# Minibinder mutations against the AMP transferase SoFic

The target was SoFic, an adenosine monophosphate-protein transferase from Chlamydiota, or possibly one domain of it.

Target sequence: MKDLISKIENFRKEKHPCIAAALAHKEFVFIHPFVEGNGRIARLLMNLIFLQDSYNIVIIPSILRNEYIESLEKAHLNDADFIYFILRMLRETQKDYLRLFASDR

Starting minibinder, 73 residues: SPSDEIEEVADQAEDKMIQYYIVLAASGGGSSPPEEAKKPLIEVLEKLYKVAKESGAPEVVIEVVELFIKLLS

The site on the target was largely helical and hydrophobic, including Leu44, Leu45, Leu48 and Leu51. It also took in a loop bearing Pro33 and Phe34, the charged Arg40, and Phe101 near the C-terminus. The binder faced it mainly with helices 1 and 3. All structures and outcomes here were predicted computationally, and none was measured.

## Met17Asn and Pro58Tyr

Swapping Met17Asn and Pro58Tyr into the starting design gave a far weaker predicted binder. Binder Met17, in helix 1, had packed against target Leu44, Asn47, Leu48, Leu51 and Ile57, and the binder's loop residue Pro58 against Pro33 and Phe34. The mutant could not be placed reliably, so the damage could not be traced to either site.

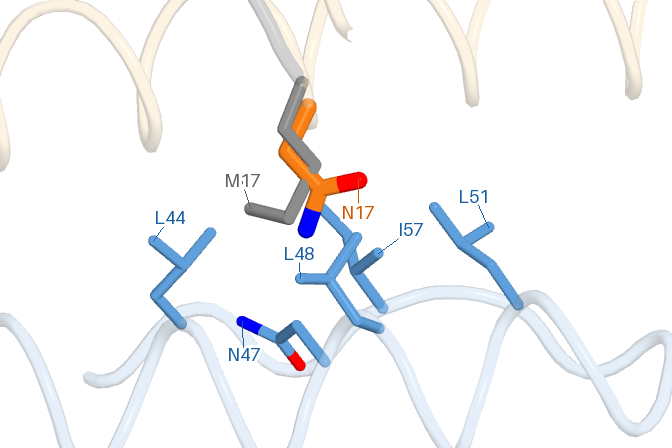
Met17Asn near target Leu44, Leu48 and Leu51, with the old side chain gray, the new one orange and target residues blue. Throughout, dashed lines are the polar contacts of just the one model drawn; the description keeps to bonds found in a majority of the models.

## Glu7Asn and Ala25Met

The mutant with Glu7Asn and Ala25Met, both in helix 1, was modelled as an improved binder over the start. Position 7 traded a salt bridge with target Arg40 for packing against it. Met25 kept alanine's contact with target Phe101 and also reached Leu98, plausibly burying more hydrophobic surface. Neither mutation was tested alone, and both were carried forward.

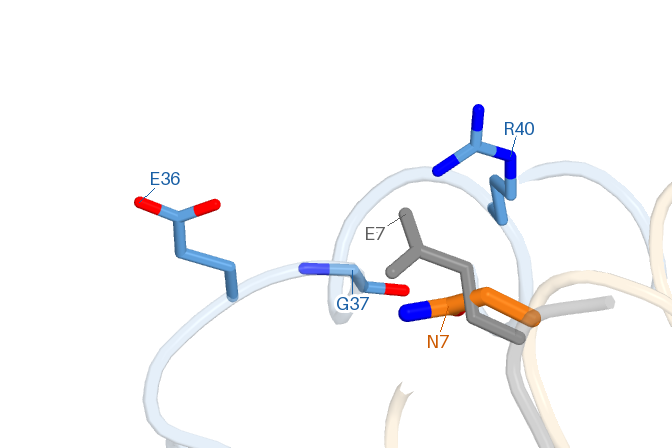
Glu7Asn beside target Glu36, Gly37 and Arg40.

## Ile18Met and Leu71Gln

The Ile18Met, Leu71Gln mutant's predicted affinity fell far below that of the best design so far. Binder Met18 added target Ile57 to its Ile59 contact. In helix 3, Gln71 hydrogen-bonded to target Gln52 but gave up leucine's packing against Leu48 and Ile49, a loss the polar bond probably could not repay.

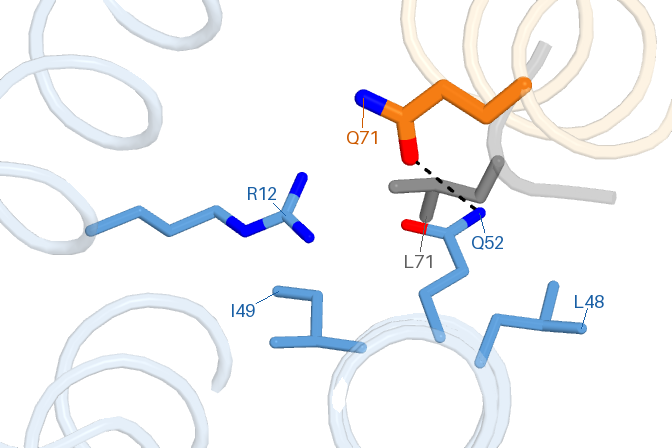
Leu71Gln with target Leu48, Ile49 and Gln52.

## Ala10Val, Asp11Lys and Ala26Lys

Applied to the best design so far, Ala10Val, Asp11Lys and Ala26Lys in helix 1 favored predicted binding. Val10 packed against target Arg40 and Ile41, where alanine had only grazed the surface. Lys26 stayed on target Phe101 and added a salt bridge to Asp104. Lys11 replaced a salt bridge to target Arg40 with a nearby like charge, but binder Glu14 now paired with that arginine, perhaps compensating. All three were carried forward, their separate effects unknown.

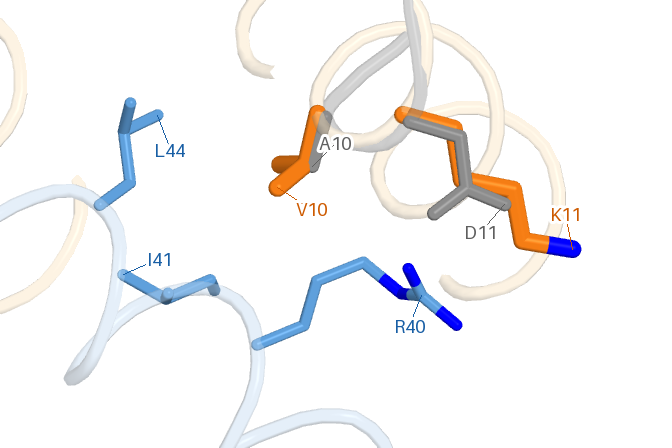
Ala10Val and Asp11Lys beside target Arg40, Ile41 and Leu44.

## Met17Gln, Pro33Glu and Val60Thr

Following the binder mutations Met17Gln, Pro33Glu and Val60Thr, the complex showed severely impaired computed binding. Gln17 hydrogen-bonded to the backbone of target Leu44 but lost Leu48 and Ile57. In helix 3, Thr60 exchanged target Leu4 and Pro33 for Met1 and Phe28. The binder's own loop position 33 made no lasting contact before or after, so added polarity at the other two sites seemed the likelier cause.

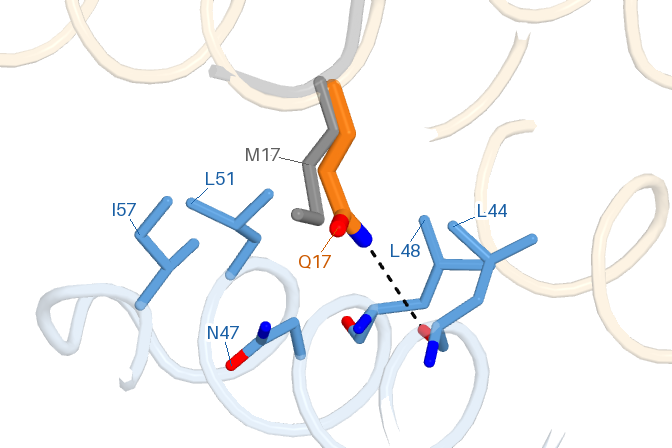
Met17Gln among target Leu44, Leu48 and Ile57.

## Ser3Glu and Met17Gln

With Ser3Glu and Met17Gln swapped in, the binder was predicted to be weaker than the best design so far. Glu3, in helix 1, stayed on target Phe34 and gained a hydrogen bond to the Val35 backbone. Gln17 again bonded to the target backbone and let go of Leu48 and Ile57. The new bonds apparently did not offset the lost packing.

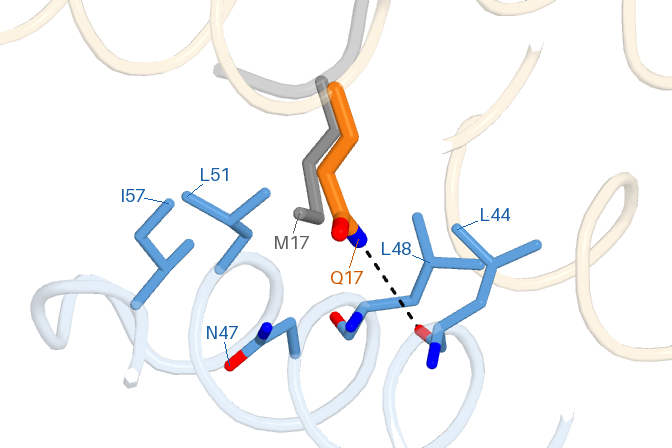
Met17Gln with target Leu44, Asn47 and Leu48.

## Met17Lys and Val61Thr

The Met17Lys, Val61Thr mutant behaved as a badly compromised binder in the prediction, with no dependable bound arrangement. Binder Val61, in helix 3, had rested against target Phe28, Pro33 and Phe34. A hydroxyl there, or a charge among the target leucines around position 17, would probably be costly to bury.

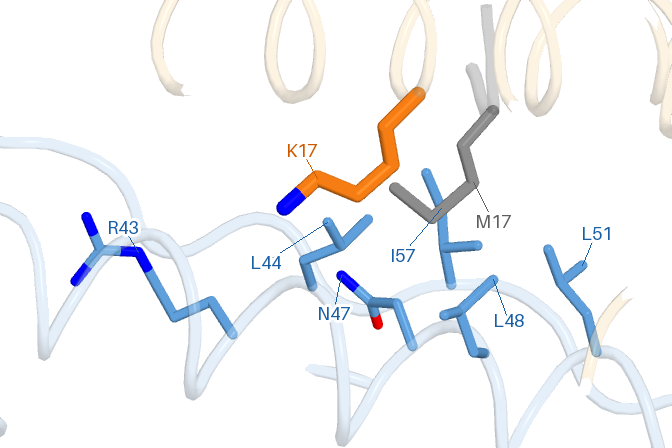
Met17Lys near target Arg43, Leu44, Leu48 and Leu51.

## Val10Ala, Val60Thr and Leu67Tyr

Expected affinity decreased for the mutant carrying Val10Ala, Val60Thr and Leu67Tyr. In helix 3, Tyr67 kept leucine's contacts with target Ile5 and Ile8, reached Leu45 and hydrogen-bonded to Glu9. However, Ala10 lost target Ile41, and Thr60 lost Leu4 and Pro33 while gaining Phe28. Those losses may have masked any benefit from the tyrosine.

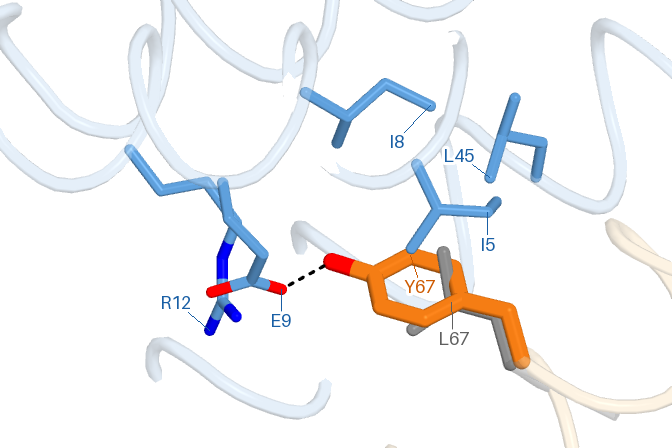
Leu67Tyr beside target Ile5, Ile8, Glu9 and Leu45.

## Val10Ala, Ala13Ser and Leu71Met

Introduced into the best design so far, Val10Ala, Ala13Ser and Leu71Met disfavored modelled binding. Ser13, in helix 1, made fuller contact with target Leu44, and Met71 kept leucine's partners while adding a backbone hydrogen bond to target Gln52. Ala10 again lost target Ile41, and binder Met17 slipped off Ile57, either of which might explain the decline.

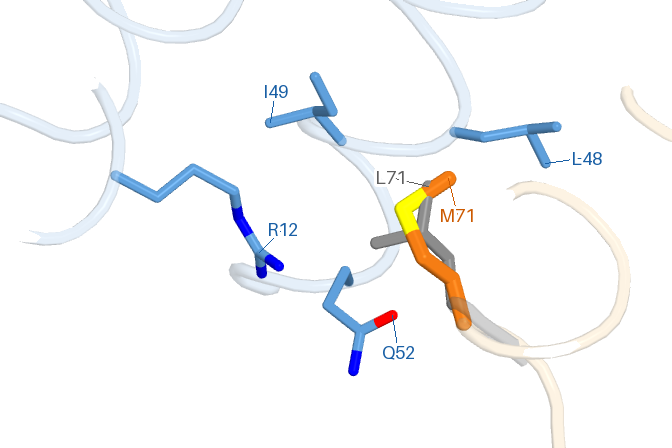
Leu71Met near target Leu48, Ile49 and Gln52.

## Glu14Asn, Pro58Ala and Val60Arg

After Glu14Asn, Pro58Ala and Val60Arg, predicted binding was greatly impaired, and the binder's placement was uncertain. The mutations removed the charge paired with target Arg40 and the ring lying against Pro33 and Phe34. They also put a large cation where valine had met target Leu4, Ile31 and Pro33. Any of these could have contributed.

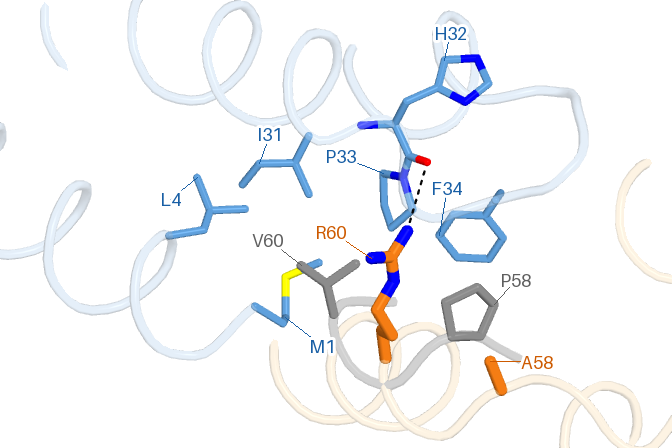
Val60Arg and Pro58Ala with target Leu4, Ile31, Pro33 and Phe34.

## Ser3Glu and Ile18Glu

Swapping in Ser3Glu and Ile18Glu left predicted binding about level with the best design so far. Glu3 again added a hydrogen bond to the backbone of target Val35. Binder Ile18 had only brushed target Ile57 and Ile59, and Glu18 lay against Ile57, suggesting a peripheral position able to tolerate charge. Neither mutation was kept.

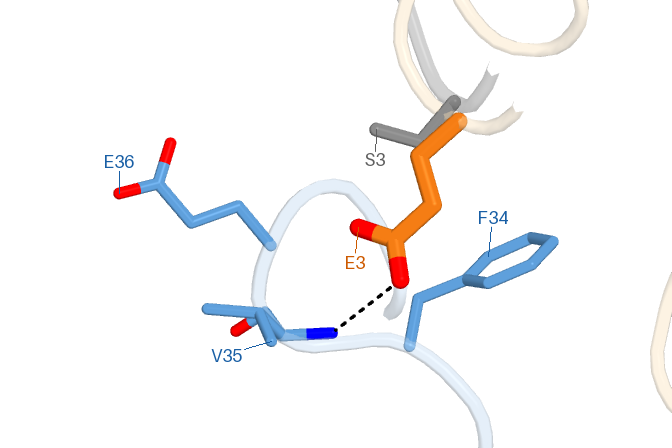
Ser3Glu beside target Phe34, Val35 and Glu36.

## Met17Gln and Leu71Met

The mutant combining Met17Gln and Leu71Met was modelled as a compromised binder. Met71 preserved the packing against target Leu48, Ile49 and Gln52, whereas Gln17 lost Leu48 and Ile57. That pointed toward position 17, although binder Asn7 also lost its hydrogen bond to target Arg40.

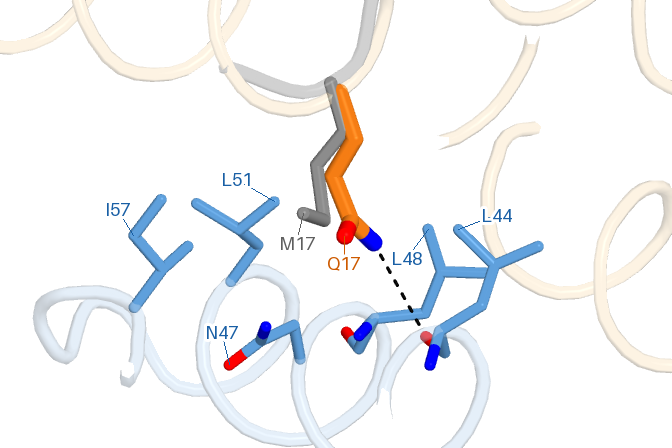
Met17Gln near target Leu48, Leu51 and Ile57.

## Leu41Tyr and Pro58Val

The Leu41Tyr, Pro58Val mutant's computed affinity dropped steeply, and no trustworthy complex emerged. Binder Leu41, in helix 2, had scarcely reached target Leu48, so tyrosine may have disturbed the binder's own fold. Alternatively, losing the rigid proline may have reshaped the loop facing target Pro33 and Phe34.

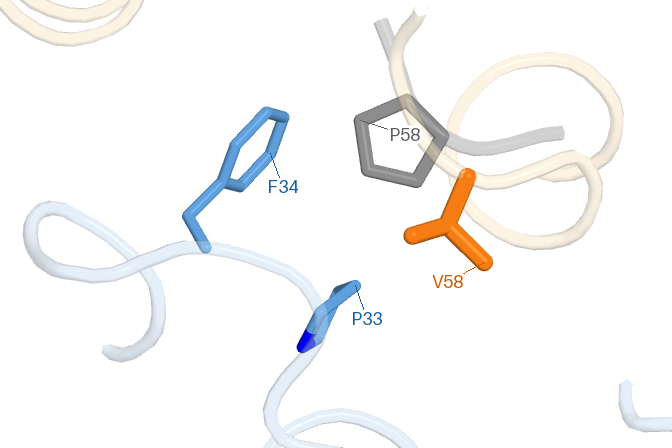
Pro58Val with target Pro33 and Phe34.

## Val10Ala and Met17Gln

Made in the best design so far, Val10Ala and Met17Gln were predicted to disfavor binding. Ala10 kept target Arg40 but not Ile41. Gln17 hydrogen-bonded to the backbone of target Leu44 but no longer packed against Leu44, Leu48 or Ile57. Thinner hydrophobic contact along helix 1 was the likely reason.

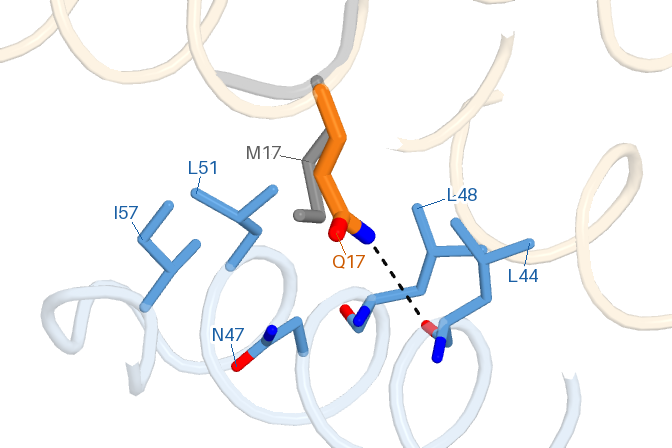
Met17Gln beside target Leu44, Asn47 and Leu51.

## Ala57Thr, Glu63Gln and Leu71Ala

Following Ala57Thr, Glu63Gln and Leu71Ala, the modelled complex showed much poorer binding. In the binder's loop, Thr57 settled against target Phe34, while Gln63 in helix 3 kept target Ile5 but lost Lys2. Ala71 fell short of target Leu48 and Ile49, as Gln71 had, suggesting that this packing mattered.

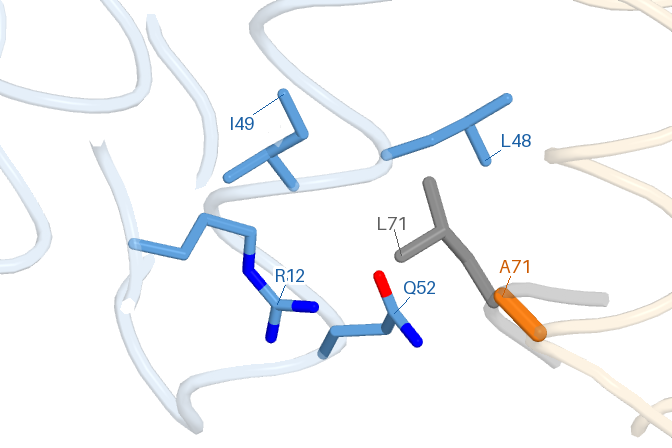
Leu71Ala with target Leu48, Ile49 and Gln52.

## Leu24Phe and Phe68Ser

With Leu24Phe and Phe68Ser swapped in, the binder ended up weaker in the prediction. Position 24, in helix 1, traded a glancing contact with target Leu51 for packing against Ser54. In helix 3, Phe68 had covered target Leu44, Leu45 and Leu48, but serine hardly reached the latter two, probably leaving the patch poorly filled.

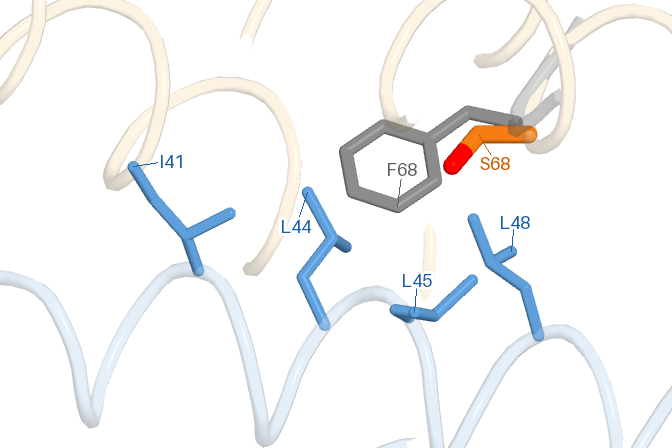
Phe68Ser near target Leu44, Leu45 and Leu48.

## The resulting design

The best design overall carried Glu7Asn, Ala10Val, Asp11Lys, Ala25Met and Ala26Lys, all in helix 1, and was predicted to bind far better than the start, with a confidently modelled interface.

Final sequence: SPSDEINEVVKQAEDKMIQYYIVLMKSGGGSSPPEEAKKPLIEVLEKLYKVAKESGAPEVVIEVVELFIKLLS

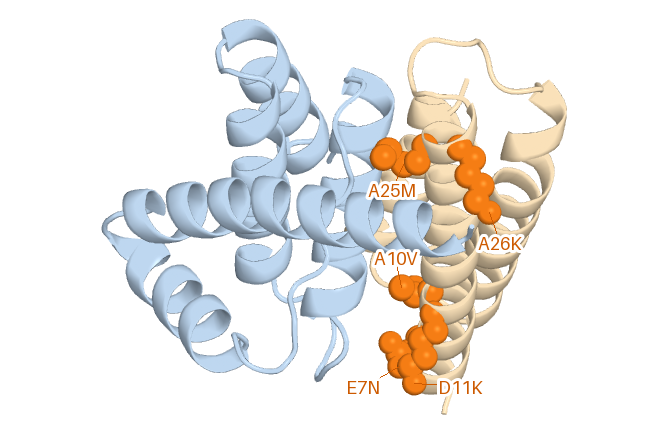
The whole final complex, with the target pale blue, the binder pale orange and side chains that differ from the start as orange spheres.

## What this target wants from a binder

The predictions favored large nonpolar side chains over the target's leucine-rich helix, supplied by binder Met17, Phe68 and Leu71. They also favored binder Pro58, Val60 and Val61 around target Pro33 and Phe34. Binder Tyr21 packed against target Leu51, Ile57 and Tyr97 and hydrogen-bonded to Asn56, but was never varied.

Along helix 1, the favored combination placed Val10 against target Ile41, Asn7 and acidic Glu14 at Arg40, Met25 on Phe101, and basic Lys26 beside Asp104. Binder positions 3 and 18 appeared to tolerate glutamate.

Because mutations always came in groups, these preferences remained inferences. The predictions argued against polar or charged residues at binder positions 17, 60 and 61, small or polar ones at 68 and 71, and replacing Pro58. Mutants that gained a hydrogen bond while shedding central hydrophobic packing were consistently predicted to bind less well.